Side-chain swaps in an antibody Fv modelled against bacterial 7,8-dihydroneopterin aldolase

Target sequence: MSRDIVYIRDLQVETIIGIYDWERKIKQTVSIDIEMATDIAKAAKSDNIEDALNYKAVGKRIIKLVADSEYQLIETMVETIAQIVLKEFNVNWLRLRVSKPGALRGAKDVGIVIERQNAE

Starting Fv: VH: EVQLVQSGAEVKKPGSSVKVSCKASGGTSIFNGISWVRQAPGQGLEWMGGYIKLARTLNYAQKFQGRVTITADESTSTAYMELSSLRSEDTAVYYCARSEKGTTSSTTYFVWFLEYWGQGTLVTVSS VL: DIQMTQSPSSLSASVGDRVTITCRASQSIRRDLNWYQQKPGKAPKLLIYDAKRLHSGVPSRFSGSGSGTDFTLTISSLQPEDFATYYCQQFFGFTSTFGQGTKLEIK

Modelled complex:
Amino acid sequence: MSRDIVYIRDLQVETIIGIYDWERKIKQTVSIDIEMATDIAKAAKSDNIEDALNYKAVGKRIIKLVADSEYQLIETMVETIAQIVLKEFNVNWLRLRVSKPGALRGAKDVGIVIERQNAE
Amino acid sequence: EVQLVQSGAEVKKPGSSVKVSCKASGGTSIFNGISWVRQAPGQGLEWMGGYIKLARTLNYAQKFQGRVTITADESTSTAYMELSSLRSEDTAVYYCARSEKGTTSSTTYFVWFLEYWGQGTLVTVSS
Amino acid sequence: DIQMTQSPSSLSASVGDRVTITCRASQSIRRDLNWYQQKPGKAPKLLIYDAKRLHSGVPSRFSGSGSGTDFTLTISSLQPEDFATYYCQQFFGFTSTFGQGTKLEIK
């Protein structure tokens, strides 16, 4: 199975994340990677910016969402990002990783990877 | 028990503004999502705008963009809708409704619907 | 804004009839379509969400189908309490639009 991808890697955003009292009071940096299916052939054929995925707008929307949020669970954050990208940007498939450095002593980071698509 | 209680009926002059309140009774939060919907006499439902906190998005229907402002006061669990530059065709019942998030069975796909509605507020605009 | 077109605008039927109401979106909304029932002087009541999912407490004679742009609400055996106005609503993306409504009247 082959698909063309636009990606954003290591989008770093400061946010409040976690369930513990001390986590509710400080901002932590999360790292976000997203791969999005797109129709590169259509955009290349028309040479029309309206036919291309606006990855800058996607990145800005994710930054604003996450920076302004106070999620307790990374699971909630990751699913909300996915729904925004699938619905607001008309993306039909994505793979998304959100990670939180320092979440486990001895680990570089701990995170969630999901793959989501819209049927039809 | 979720209840949304709206402010009372209002009579307004053309050109003025109206601000309708919607309070979640029993301490129930409306900050996760709220929509405002109006219905002119004998007419259908019109979605005016809404806010969804999970996605941190505030949106207005194009018809009302520039005239409607939706705000909330978390300390009182109250949402507001203000409509400016009123005209006679703005005579309607105005509803607030809590936007609810549904999930599919084993997935995290989010759907949105309006389960809990306020009683409605009649706004009459007369010259 | 996504336009939602309901058909028919009104319809007369008898108790026991099978009734079908359709709703068409101006662009794909996947399955993000809801159905509401409204009786005179009352706020709307949610019947169906996600195109086909029956809301809690709604009788099983109500069903929904469709995806993309074309959607259908079906009442399999009409009851006296079902005479009302029905609205479809898209809630795709985080903005919403209602159809213009279908008034279901007793014949």

H: and L: mark heavy- and light-chain residues, numbered sequentially along each chain; unprefixed residues belong to the target. All structures and binding outcomes here came from computation, not experiment.

The site centred on a helical stretch from Glu79 to Glu88. In the starting model, CDR-H3 lay against Glu79, Gln83 and Lys87, while CDR-H2 extended to Arg61, Leu65 and Asp68 on a neighbouring helix and to the Ser69–Tyr71 loop. The light chain met Ile84, Lys87, Glu88, Asn90, Asn92 and Asn118. Each mutant was built on and compared with the best design so far, termed the template.

(1) Should H:Trp112 be swapped to Phe, recognition of the target was predicted to deteriorate. This CDR-H3 tryptophan had only grazed Lys87, and the mutant could not be placed reliably. So marginal a contact did not explain the loss; the larger ring may have supported the loop's shape.

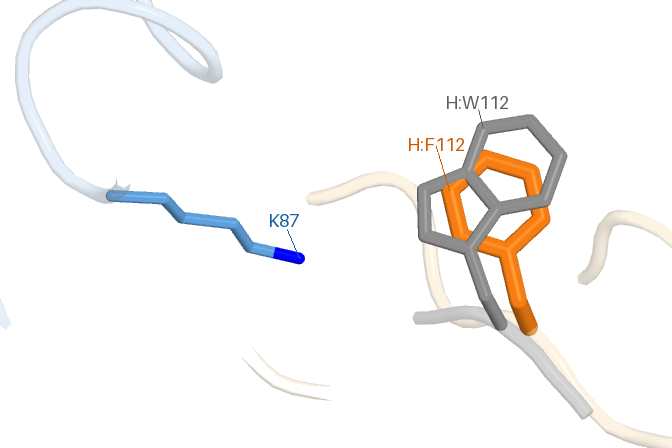
H:Trp112 to Phe near Lys87, with the old side chain gray, the new one orange and the target blue. The close-ups each come from a single predicted structure, whose polar contacts are dashed; the description keeps to bonds found in a majority of the models.

(2) For binding, H:Ile30 to Phe with H:Ala55 to Pro was computed to be strongly detrimental. H:Ile30, in CDR-H1, had made no lasting contact, whereas H:Ala55, in CDR-H2, had touched Ile84 and hydrogen-bonded to Arg61 through its backbone. No dependable binding mode emerged. Proline restricts backbone geometry and might have distorted CDR-H2, but the swaps were not separated.

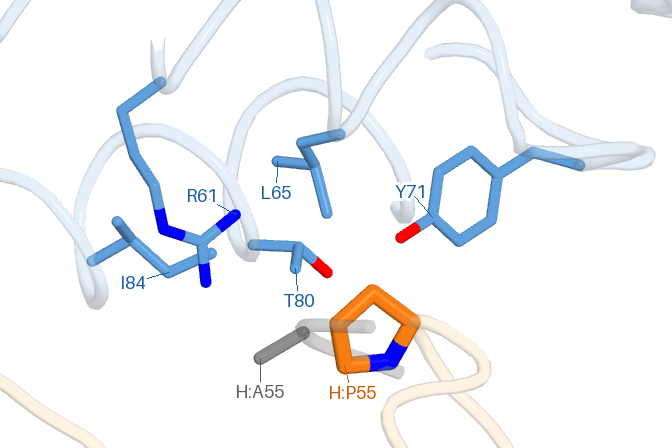
H:Ala55 to Pro with Arg61, Leu65, Tyr71, Thr80 and Ile84.

(3) Against the template, the H:-unaltered mutant carrying L:Arg30 to Lys lost on predicted affinity. The CDR-L1 arginine had hydrogen-bonded to Asn90 and Asn92 and rested against Asn118. The mutant's placement was uncertain, so the cause stayed unclear, but keeping the positive charge was evidently not enough.

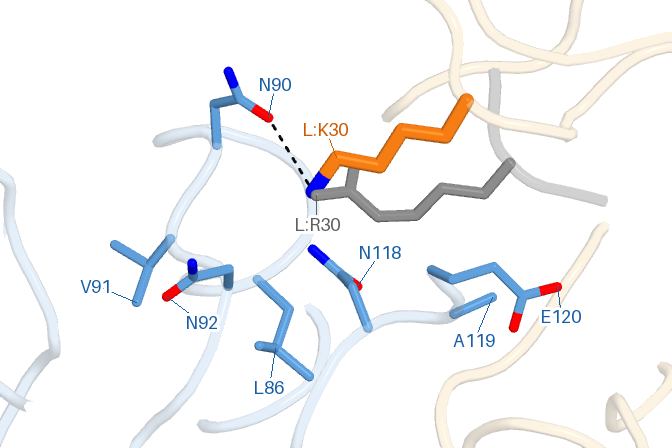
L:Arg30 to Lys with Asn90, Asn92, Asn118 and neighbours.

(4) The bottom line on L:Asp32 to Asn with L:Gly93 to Lys was poorer predicted binding. L:Asp32, in CDR-L1, had formed a salt bridge with Lys87, which L:Gly93, in CDR-L3, only brushed. No reliable complex was obtained. Removing an acid and adding a base beside this lysine were both plausible penalties, though neither was isolated.

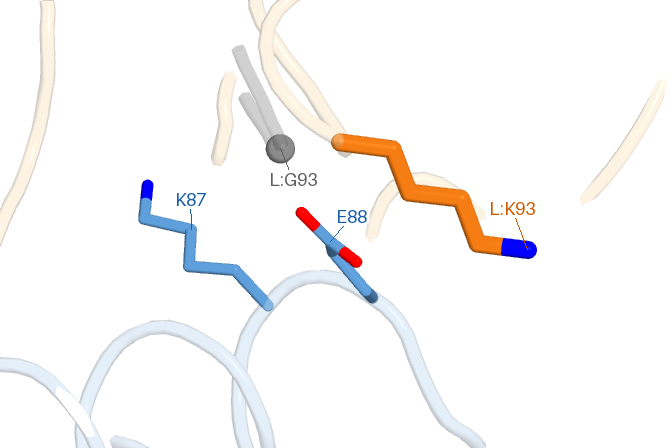
L:Gly93 to Lys with Lys87 and Glu88.

(5) With H:Arg56 to Tyr applied, modelled binding was enhanced. The CDR-H2 arginine had lain against Leu65, Asp68 and Ser69 and hydrogen-bonded to the Asp68 backbone. Tyrosine instead covered Ser69, Glu70 and Tyr71, suggesting that a flat ring suited this loop better than a flexible cation. Elsewhere, H:Thr108 gained a backbone hydrogen bond to Gln83, and H:Phe110 lost contact with Glu79. This mutant became the template.

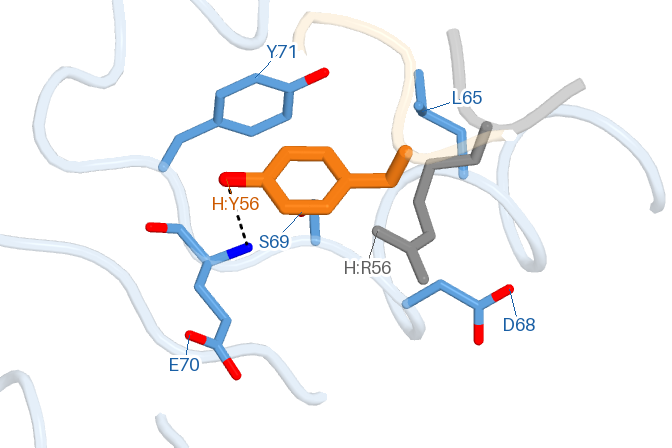
H:Arg56 to Tyr with Leu65 and Asp68 through Tyr71.

(6) Under H:Tyr109 to Glu with H:Val111 to Asp, both in CDR-H3, interaction with the target was expected to be disfavoured. The tyrosine had leaned on Lys87, whereas glutamate only skimmed Gln83, Lys87 and Ala119. Position 111 lost its faint contact with Lys87. Hydrogen bonds from the H:Phe110 backbone to Gln83 and from L:Arg30 to Asn90 and Asn92 also disappeared. Neither acid formed a salt bridge, and together they apparently loosened the surrounding interface.

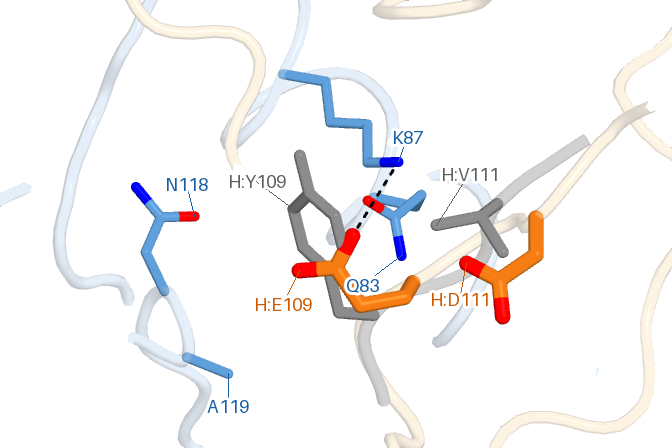
H:Tyr109 to Glu and H:Val111 to Asp with Gln83, Lys87, Asn118 and Ala119.

(7) Should H:Leu54 be swapped to Lys, recognition was predicted to deteriorate sharply. This CDR-H2 leucine had made a backbone hydrogen bond to Tyr71, and the mutant found no convincing position on the target. Lysine has the same backbone groups, so the side chain was the likelier problem, perhaps because its charge was poorly accommodated beside Tyr71.

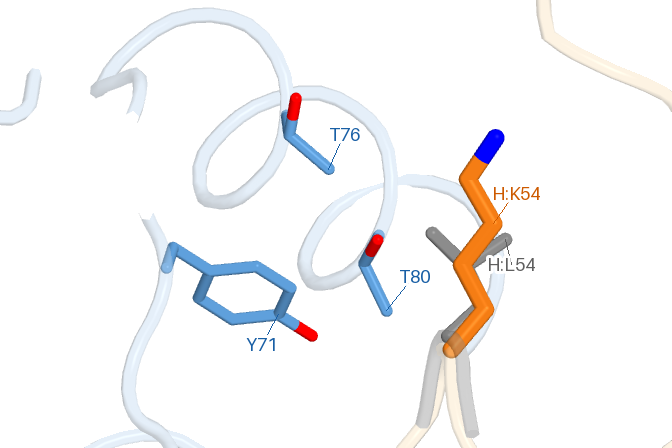
H:Leu54 to Lys with Tyr71, Thr76 and Thr80.

(8) For binding, L:Arg30 to Tyr was computed to be roughly neutral. In the template, arginine hydrogen-bonded to Asn90, Asn92, Asn118 and the Leu86 backbone. Tyrosine gave up these bonds and lay along Asn118, Ala119 and Glu120. Surface contact with that loop seemingly compensated, implying that the arginine's network was replaceable. The template was kept.

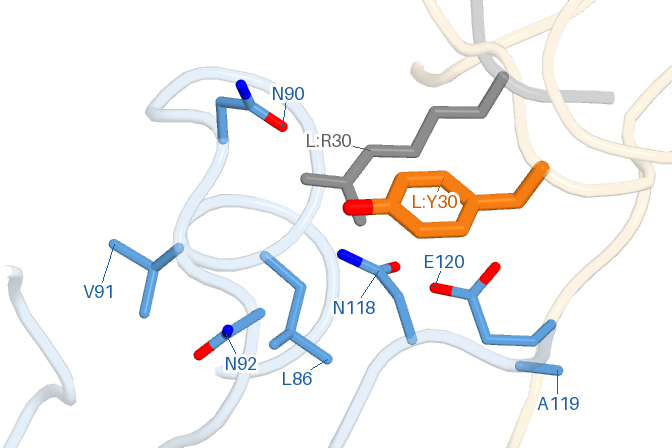
L:Arg30 to Tyr with Leu86, Asn90, Asn92 and Asn118 through Glu120.

(9) Against the template, the mutant combining H:Tyr109 to Leu and L:Phe94 to Ile lost on predicted affinity. Contact at H:109 moved from Lys87 to Gln83 and Leu86, and contact at L:94, in CDR-L3, moved from Ile84 to Glu88. The smaller aliphatic groups may have covered Lys87 and Ile84 less well than the rings, although either swap could have been responsible.

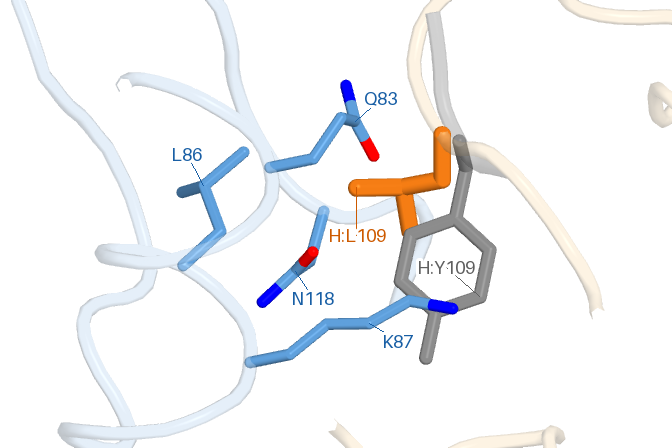
H:Tyr109 to Leu with Gln83, Leu86, Lys87 and Asn118.

(10) The bottom line on H:Phe110 to Trp with L:Arg30 to Gln was improved predicted binding. The CDR-H3 phenylalanine had rested on Gln83; the broader indole spanned Glu79, Thr80 and Gln83, keeping the backbone hydrogen bond to Lys87 though not that to Gln83. Glutamine gave up the bonds to Leu86, Asn90 and Asn92, retained the one to Asn118 and added one to the Ala119 backbone. L:Arg31 also reached Ala119. Wider helix coverage and a neutral amide against the loop could each have helped, and both swaps entered the template.

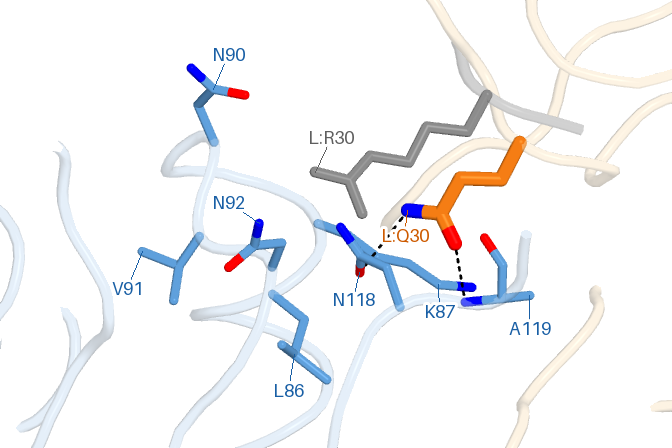
L:Arg30 to Gln with Leu86, Asn90, Asn92, Asn118 and Ala119.

(11) With H:Tyr56 to Phe and L:Phe92 to Val applied, modelled binding was reduced. The ring at H:56 still covered Ser69 to Tyr71, but the hydrogen bond that tyrosine made to the Glu70 backbone in this template was gone. In CDR-L3, valine touched Lys87 as phenylalanine had. The missing hydroxyl or the shorter reach of valine might have accounted for the decline.

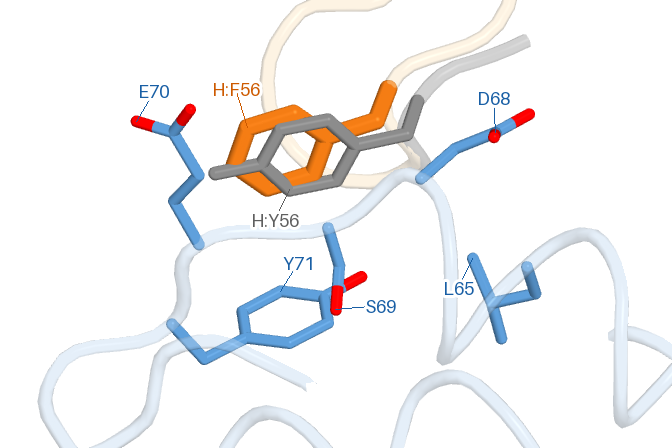
H:Tyr56 to Phe with Leu65 and Asp68 through Tyr71.

(12) Under H:Tyr56 to Asp with L:Phe94 to Lys, interaction was expected to be heavily disfavoured. The rings had covered the Ser69–Tyr71 loop and Ile84, respectively, and the mutant yielded no trustworthy complex. An acid near Asp68 and Glu70 could have been repelled, and a charged amine would be a poor partner for nonpolar Ile84; their separate costs were unknown.

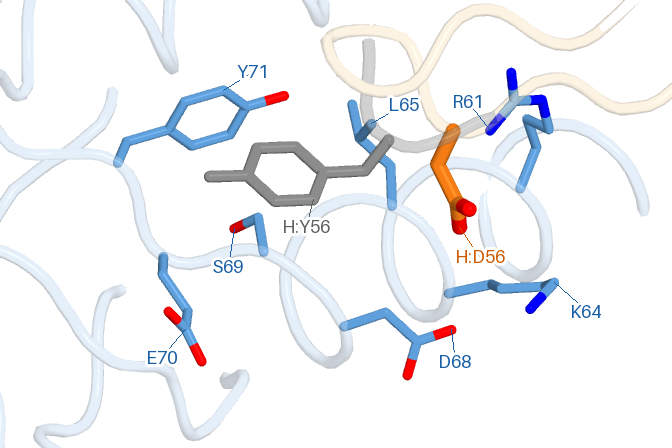
H:Tyr56 to Asp with Arg61, Lys64, Leu65 and Asp68 through Tyr71.

(13) Should L:Phe92 be swapped to Leu, recognition was predicted to improve. Both residues lay against Lys87, and the contact gained was distant, a hydrogen bond between H:Thr57 and Arg61. Local contacts therefore did not explain the benefit. Leucine, less bulky than phenylalanine but longer than valine, perhaps allowed the Fv to seat better. The swap joined the template.

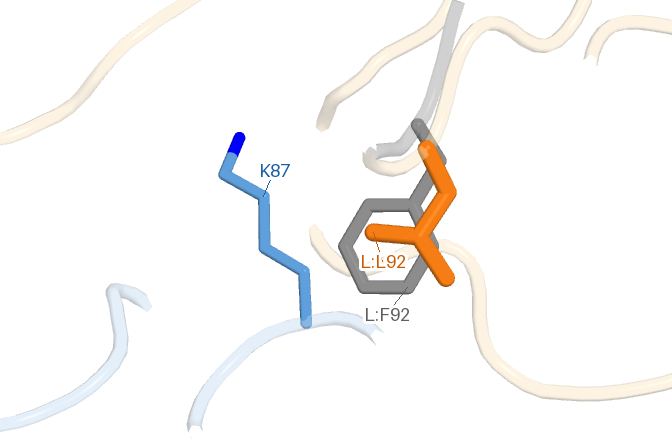
L:Phe92 to Leu with Lys87.

(14) For binding, H:Leu54 to Lys, now made on the updated template, was computed to be detrimental. The penalty was smaller than in mutant 7, and the backbone hydrogen bond to Tyr71 survived. That bond thus did not explain the difference, which pointed again to a preference for the nonpolar side chain.

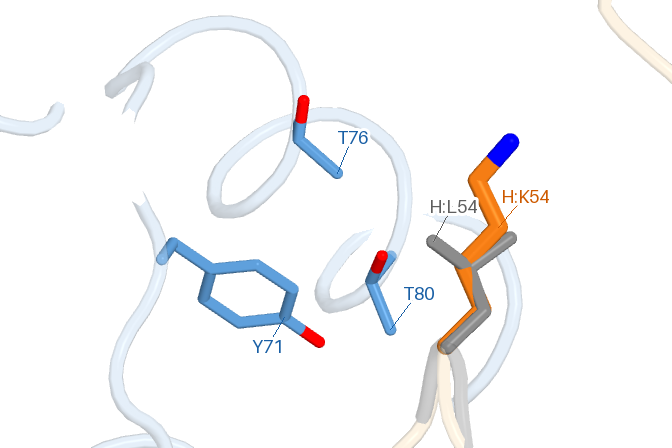
H:Leu54 to Lys with Tyr71, Thr76 and Thr80.

(15) Against the template, the H:Thr107 to Ser mutant roughly tied on predicted affinity. Neither residue at this CDR-H3 position contacted the target consistently, so the methyl group presumably mattered little. Threonine was retained.

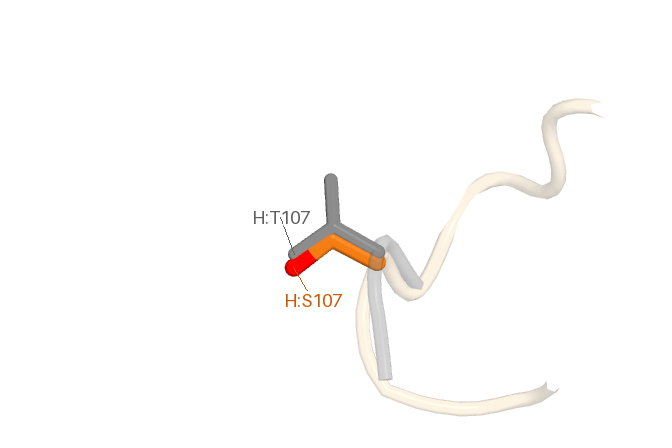
H:Thr107 to Ser, with no target residue close enough to be drawn.

(16) The bottom line on H:Asn32 to Asp with H:Leu54 to Lys was poorer predicted binding. Position 32, in CDR-H1, stayed clear of the target with either residue. Lysine kept the backbone bond to Tyr71, and H:Tyr56 gained contact with Leu65. The result resembled that for lysine alone, so the added acid offered no evident rescue.

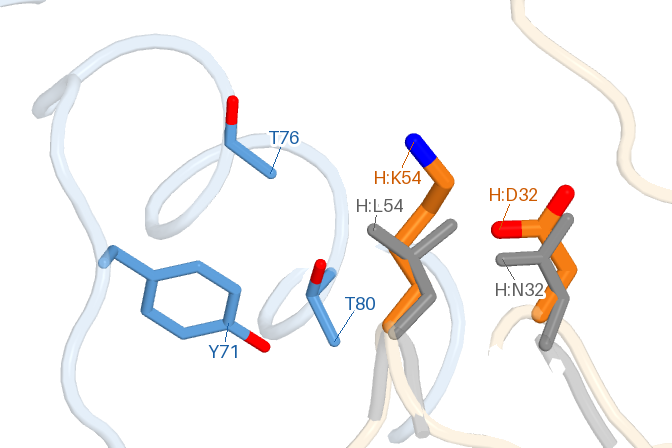
H:Leu54 to Lys and H:Asn32 to Asp with Tyr71, Thr76 and Thr80.

The best design overall was mutant 13, carrying H:Arg56 to Tyr, H:Phe110 to Trp, L:Arg30 to Gln and L:Phe92 to Leu. Its predicted binding was far better than that of the starting Fv, although the interface was modelled with only moderate confidence.

Final Fv: VH: EVQLVQSGAEVKKPGSSVKVSCKASGGTSIFNGISWVRQAPGQGLEWMGGYIKLAYTLNYAQKFQGRVTITADESTSTAYMELSSLRSEDTAVYYCARSEKGTTSSTTYWVWFLEYWGQGTLVTVSS VL: DIQMTQSPSSLSASVGDRVTITCRASQSIQRDLNWYQQKPGKAPKLLIYDAKRLHSGVPSRFSGSGSGTDFTLTISSLQPEDFATYYCQQFLGFTSTFGQGTKLEIK

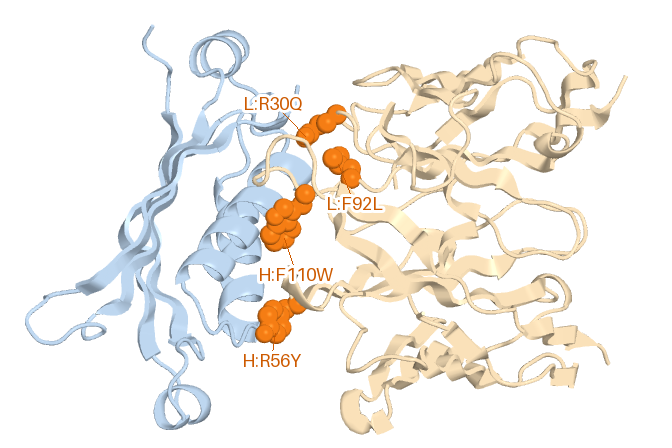
The whole final complex, with the target pale blue, the binder pale orange and side chains differing from the start as orange spheres.

The predictions favoured surrounding Lys87 with an acid at L:32, an aromatic ring at H:109, a medium-sized aliphatic group at L:92 and a backbone hydrogen bond from H:110. Along the same helix, they favoured tryptophan at H:110 over Glu79, Thr80 and Gln83, and phenylalanine at L:94 against Ile84. The Ser69–Tyr71 loop preferred tyrosine at H:56, supplying a ring and a hydrogen bond, and leucine at H:54, while H:Thr57 engaged Arg61. At L:30, near Asn118, neutral glutamine or tyrosine was acceptable. Support for the choices at H:109, H:110, L:32 and L:94, and for the glutamine, came only from paired swaps.

The predictions argued against lysine at H:54 or L:30 and phenylalanine at H:112. Less certainly, because these were made in pairs, they argued against proline at H:55, acids at H:56, H:109 or H:111, lysine at L:93 or L:94, and removal of the charge at L:32.